# Tuning a Nanobody Against a HicB-like Antitoxin

The target is a bacterial protein containing a HicB-like antitoxin domain.

Target sequence: MKRKKKIKKNIFNYTVIFEPAKEGGFIIHVPALPGCHTQGETLDEAYQMAQDAIYGYIKTLQQMRKEVPIEVGDSIVARIPVKI

Starting nanobody, numbered sequentially along the chain: QVQLVESGGGLVQAGGSLRLSCAASGRTSSLNSMGWFRQAQGKEREFVATIWLRYDRPYYTNSVKGRFTISRDDATNTVYLQMNSLKPEDTAIYYCAAQDKRRKYVGYLPPIYDYWGQGTQVTVSS

Co-folded model of the target and the binder:
Amino acid sequence: MKRKKKIKKNIFNYTVIFEPAKEGGFIIHVPALPGCHTQGETLDEAYQMAQDAIYGYIKTLQQMRKEVPIEVGDSIVARIPVKI
Amino acid sequence: QVQLVESGGGLVQAGGSLRLSCAASGRTSSLNSMGWFRQAQGKEREFVATIWLRYDRPYYTNSVKGRFTISRDDATNTVYLQMNSLKPEDTAIYYCAAQDKRRKYVGYLPPIYDYWGQGTQVTVSS
């Protein structure tokens, strides 16, 4: 028996950028969620703080009855060397 | 437990400048960020700028980048918004807002700001 595949929007994936801070630890950037920033003293803590911050941001948008930005997959992040 | 008082609003011609001040009093050591929102007549309150106090890091909405500068004076618990190259579209009530350290993130959304000032009117004439 074949079942029609159903896409659920209950789990979202967001790209997170970890920026080392001069004060120590990491500052978190979430490109798809403007104004969603957090931090952690270690990379493991910063990862967990990013999950919490993204959740809080999304819940706040829902309370404001605003559309939640969704990051569509297949993006690639790369560092490209350039000789000038 | 934190009180915010804005000043510096007024009437200015397009292309002009204004500097807003926001003095914080009370338990100011508990603050994570301080910043500015604005609300034009008939519109929702929108983010303008905030400064993440621990990192001394400013964030701006796109429409004000290069024109507005947020800064602070920790000795007086005061945050400033220097507004240059003002446009009629900048006309609004400007609110100072501050976020308590209990928040897990710094952001642009009004509901994550715990303290609000009374607002100061900025009017930019053409």

Each effect below rests on a computed rating of a predicted interface, so neither structures nor outcomes are measured.

## CDR2 and the helix-facing side of CDR3

The first candidate makes three swaps in the binder: R54->G, Y108->F and P111->R. In CDR2, R54 forms a salt bridge with target E41. In CDR3, Y108 rests against target P34 and G35, and P111 against the target's helical T60 and M64. With these swaps in place, predicted binding falls sharply. No reliable pose emerges, and the loss cannot be traced to any one swap.

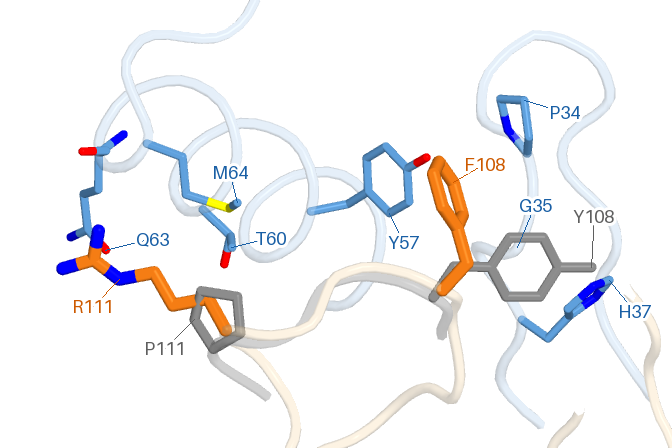
P111->R and Y108->F, with old side chains gray, new ones orange, and target residues, including P34, G35, T60 and M64, blue. Only one of the repeated predictions is pictured each time, with dashes for its possible hydrogen bonds; the description keeps to bonds found in a majority of the models.

L109->I alters a leucine nestled against target Y57, T60, L61 and M64. The modelled interaction between the target and this variant suffers. Its placement is uncertain, but since both side chains are equally large and nonpolar, shape probably matters: isoleucine branches closer to the backbone.

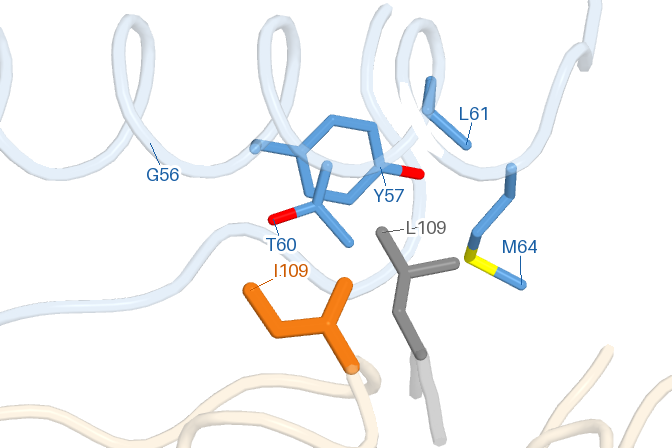
L109->I beside target Y57, T60, L61 and M64.

Next, Y55->V accompanies P111->L. Y55 touches target A21, E23 and I27 and hydrogen-bonds to Q39, while P111 meets target T60 and M64. Against the incumbent, still the starting design, the pair likely loses on binding. There is no dependable structure to show why.

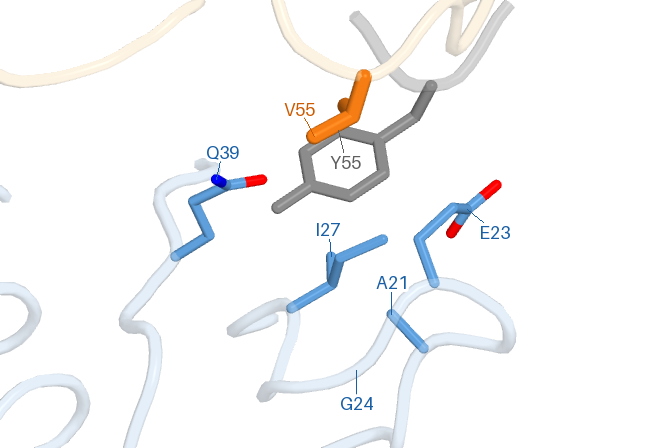
Y55->V near target A21, E23, I27 and Q39.

R54->Q, Y55->W and Y108->F change the partner of target E41 and the rings beside target Q39 and G35. Put simply, this binder is expected to stick about as before, and the incumbent stays. Q54 and W55 both hydrogen-bond to target Q39, and F108 gains a backbone hydrogen bond with target G35. These may offset the lost salt bridge and some lost packing.

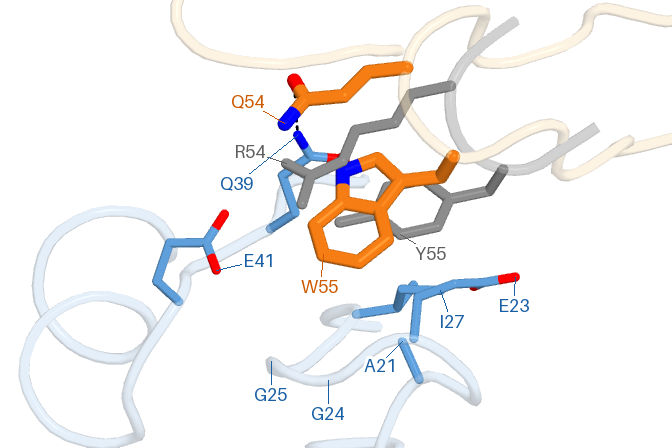
Y55->W and R54->Q near target A21, Q39 and E41.

R54->M, R57->E and P111->K replace the arginines paired with target E41 and E19, along with the proline on target T60 and M64. Following these swaps, the nanobody is predicted to bind far less tightly. The pose is unresolved, though repulsion between binder E57 and the target's glutamates could contribute.

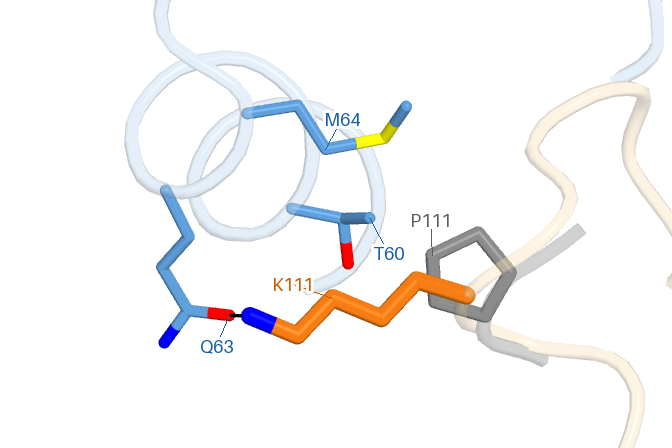
P111->K beside target T60, Q63 and M64.

P111->H changes only that proline on target T60 and M64. It yields a binder predicted to grip less firmly than the incumbent. The new contacts are uncertain; proline may suit this spot because its compact ring both touches the helix and restrains the binder's loop.

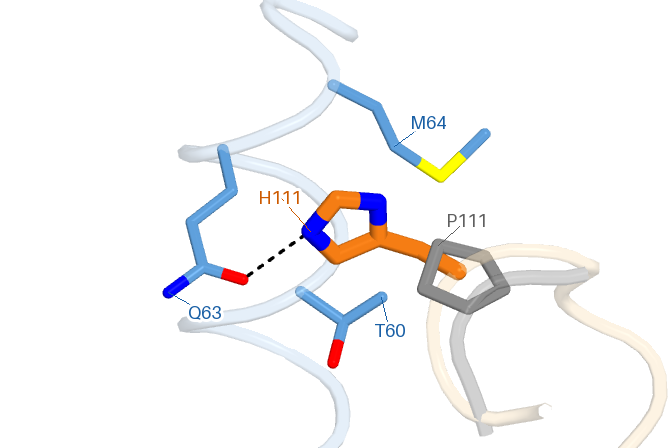
P111->H beside target T60, Q63 and M64.

## The target's G35–Q39 loop and helical T60

W52->F, K104->R and Y108->F come together. W52 lies against target I27, T38 and Q39, K104 touches target M49 and hydrogen-bonds through its backbone to T38, and Y108 covers target P34 and G35. With all three in place, predicted binding rises greatly, and this candidate becomes the incumbent.

F52 now touches only target T38, and R104 keeps the lysine's contacts. F108 lies against target G35 and H37, with a backbone hydrogen bond to G35. The smaller rings may seat better along this loop, but this candidate cannot divide the credit.

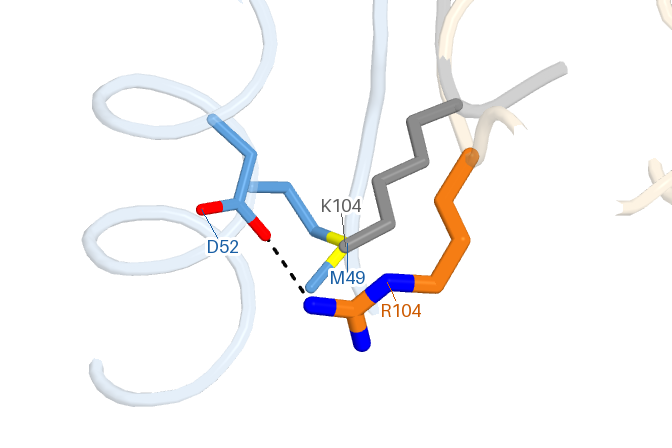
K104->R near target M49 and D52.

F52->Y, Y55->N and F108->L alter the rings that now meet target T38, Q39 and the G35/H37 pair, respectively. The computed interaction suffers badly. No trustworthy pose results, though losing two flat aromatic surfaces is a plausible cost.

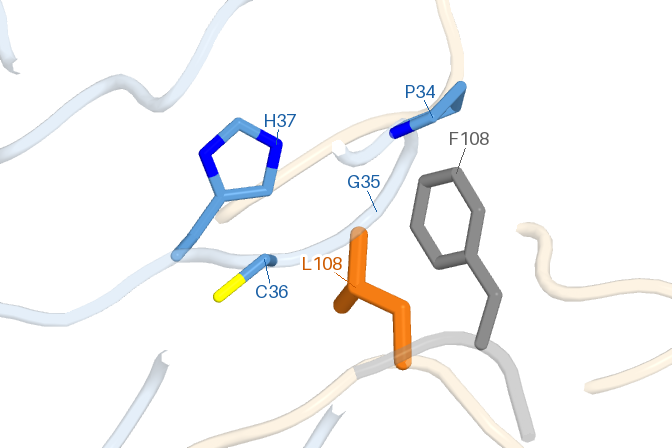
F108->L beside target P34, G35, C36 and H37.

Y59->H, P111->N and I112->T affect the tyrosine on target H37, the proline on target T60 and M64, and an isoleucine also touching T60. Against the incumbent, this set likely loses heavily on binding. Its geometry is unsettled, but more polar side chains may serve these packing contacts poorly.

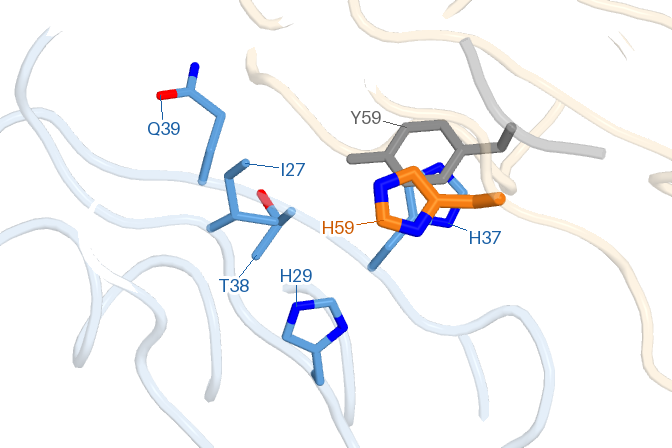
Y59->H near target I27, H29 and H37.

P111->M puts a flexible, nonpolar side chain where proline meets target T60 and M64. The swap is predicted to make the binder stick much less tightly. No clear pose is available, but the losses with both histidine and methionine suggest that proline's shape matters more than hydrophobicity alone.

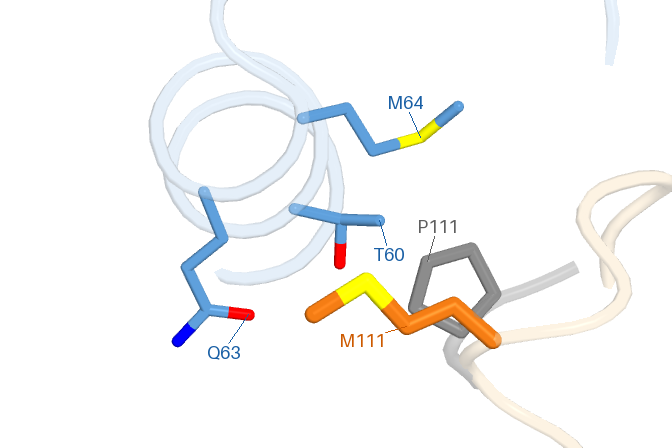
P111->M beside target T60, Q63 and M64.

I112->V trims one carbon from a side chain touching target T60. Following this swap, the nanobody is expected to bind far less tightly. V112 only grazes T60. Elsewhere, binder Y55 gains target E23, but F52 and V106 lose their packing against target T38 and H37, and R57 its hydrogen bond to target Q39. The cost may come from this wider shift.

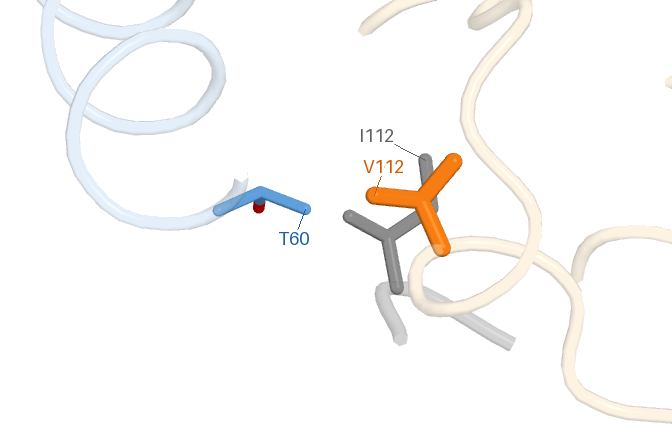
I112->V beside target T60.

Y55->I and I112->T change residues resting on target Q39 and T60, respectively. They yield a binder whose modelled grip is much weaker than the incumbent's. I55 moves to target I27, while T112 keeps T60. Binder R57 trades target E23 and Q39 for E19, and V106 again loses its packing against target H37, so rearrangement may be responsible here too.

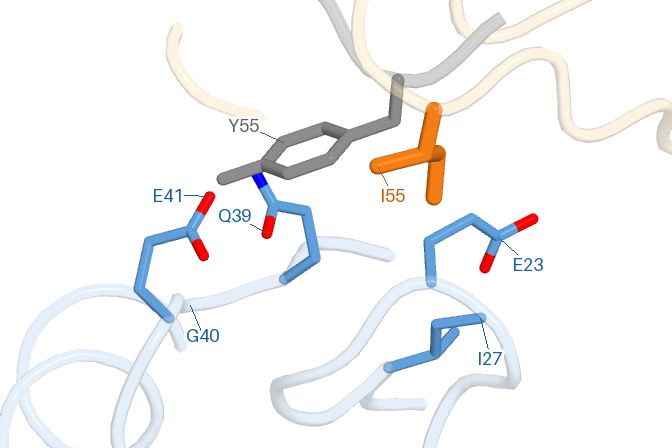
Y55->I near target E23, I27 and Q39.

V106->P replaces a valine that touches target H37 and shares a backbone hydrogen bond with it. With proline in place, predicted binding falls steeply. The pose is uncertain, but proline lacks an amide hydrogen and restricts the backbone, either of which could break that pairing.

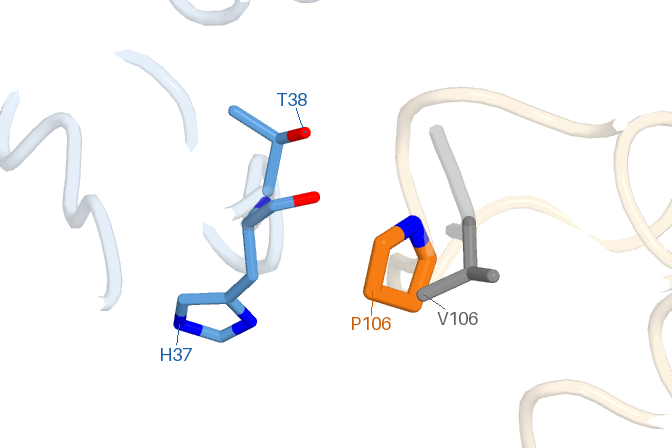
V106->P beside target H37 and T38.

## Central CDR3 and the aromatic contacts

R104->L is paired with G107->T. R104 contacts target M49 and T38, whereas G107 scarcely reaches target G35. The predicted interaction benefits, and both swaps enter the incumbent. L104 keeps the backbone hydrogen bond to T38, T107 reaches target Y57, and binder Y105 gains target D52. Threonine may supply packing that glycine cannot, although neither swap is tested alone.

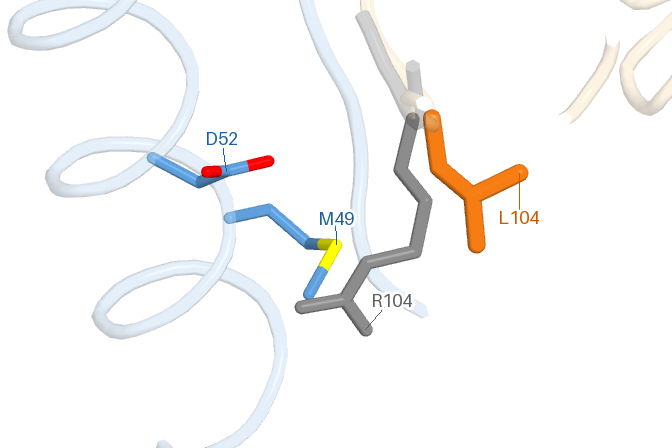
R104->L near target M49 and D52.

F52->L and F108->Y alter the ring on target T38 and the ring on target G35 and H37. Against the incumbent, they likely lose on binding. L52 finds no lasting contact, and Y108 keeps its backbone bond but exchanges target H37 for P34. Either change could explain the decline.

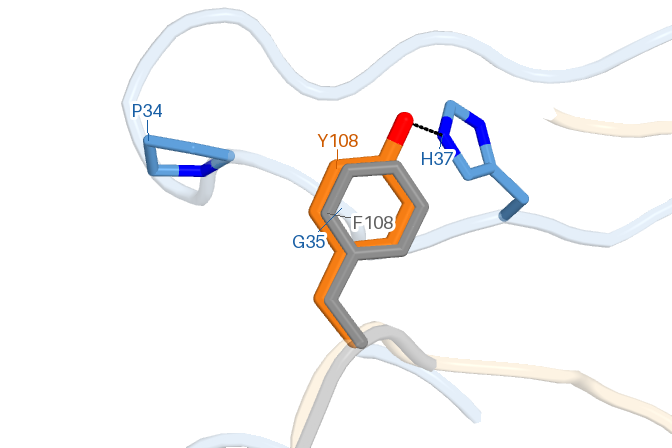
F108->Y beside target P34, G35 and H37.

Y55->F and V106->I modify the neighbours of target Q39 and H37. In short, the binder is predicted to stick about as well as before, so neither swap is kept. F55 spreads across target Q39, G40 and E41, and I106 preserves valine's contacts, but T107 loses target Y57. Gains and losses may cancel.

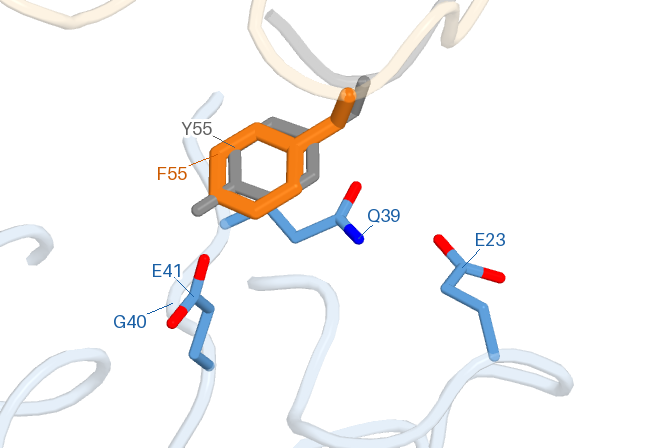
Y55->F near target Q39, G40 and E41.

I112->S puts a small polar residue where isoleucine touches target T60. Following this swap, the nanobody is expected to bind more tightly, and it becomes the incumbent. S112 hardly reaches T60, yet the same holds for the unfavorable valine, so this contact does not explain the gain. The intervening swaps at binder positions 104 and 107 may have changed what the loop prefers.

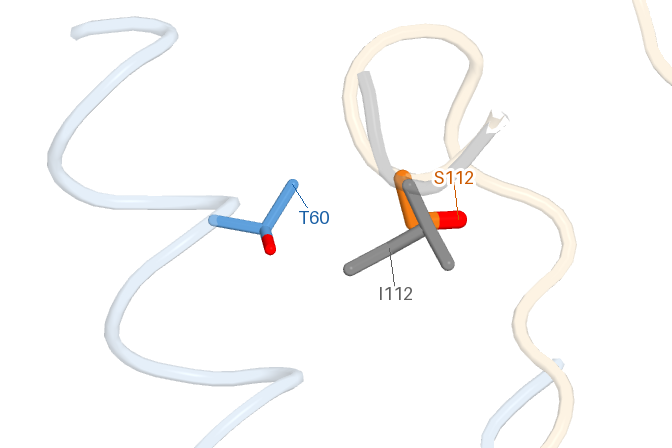
I112->S beside target T60.

F52->N, F108->Y and L109->P replace the rings along the target's G35–T38 stretch and the leucine against target Y57, T60, L61 and M64. They yield a binder predicted to grip far less firmly. No convincing pose remains, perhaps because packing is stripped from both the target's loop and its helix.

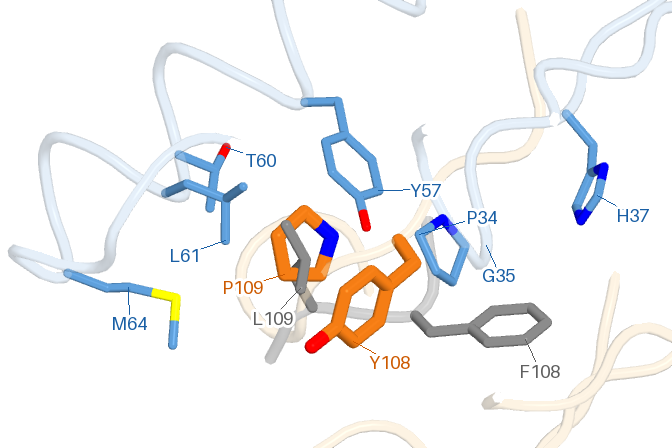
L109->P and F108->Y near target G35, H37, Y57, L61 and M64.

F52->W restores the original tryptophan where phenylalanine touches target T38. With it in place, computed binding falls sharply. W52 reaches both T38 and Q39, but binder R54 loses a salt bridge with target E45, so the larger ring may disturb its neighbours. This isolated reversal suggests that W52->F contributes to the earlier three-swap gain.

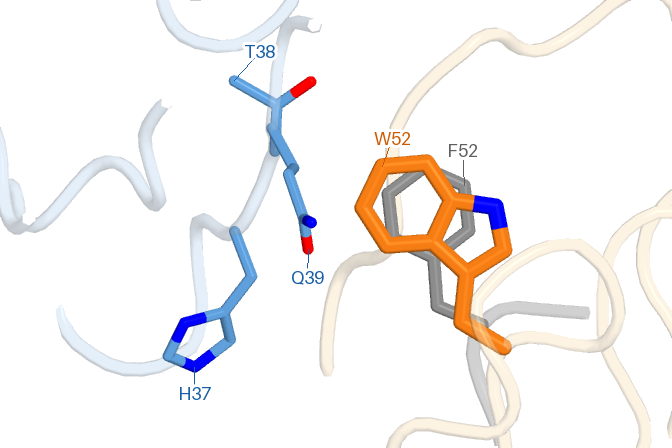
F52->W beside target H37, T38 and Q39.

## The whole interface

The best design carries W52->F, K104->L, G107->T, Y108->F and I112->S. Its interface is modelled with confidence, and its predicted binding is far better than that of the starting nanobody.

Final sequence: QVQLVESGGGLVQAGGSLRLSCAASGRTSSLNSMGWFRQAQGKEREFVATIFLRYDRPYYTNSVKGRFTISRDDATNTVYLQMNSLKPEDTAIYYCAAQDKRRLYVTFLPPSYDYWGQGTQVTVSS

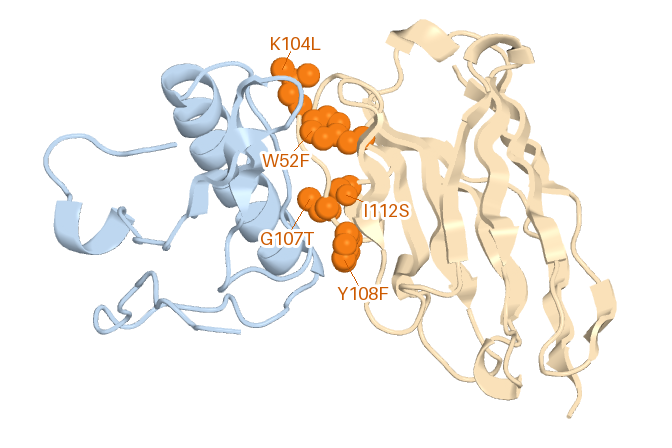
The final complex, with the target pale blue, the binder pale orange, and side chains that differ from the start as orange spheres.

Along the target's loop, the predictions favor backbone hydrogen bonds from binder positions 104, 106 and 108 to target T38, H37 and G35. Position 104 needs no positive charge, 106 appears to accept valine or isoleucine, and the best designs have phenylalanine at 108. Phenylalanine is also favored at 52, against target T38, while binder Y59 lies on H37.

On the target's helical surface, they favor binder L109 against Y57, T60, L61 and M64, and binder P111 against T60 and M64. Binder Y105 and T107 extend this packing, and serine is preferred to isoleucine at 112, at least alongside L104 and T107. In CDR2, the best design keeps R54 paired with target E41 and E45, R57 with target E23, and an aromatic residue at 55 against target Q39.

The predictions disfavor replacing binder P111, or placing isoleucine at 109, proline at 106 or tryptophan at 52. Valine at 112 also fares badly in the one setting tested, so even a conservative swap deserves its own check.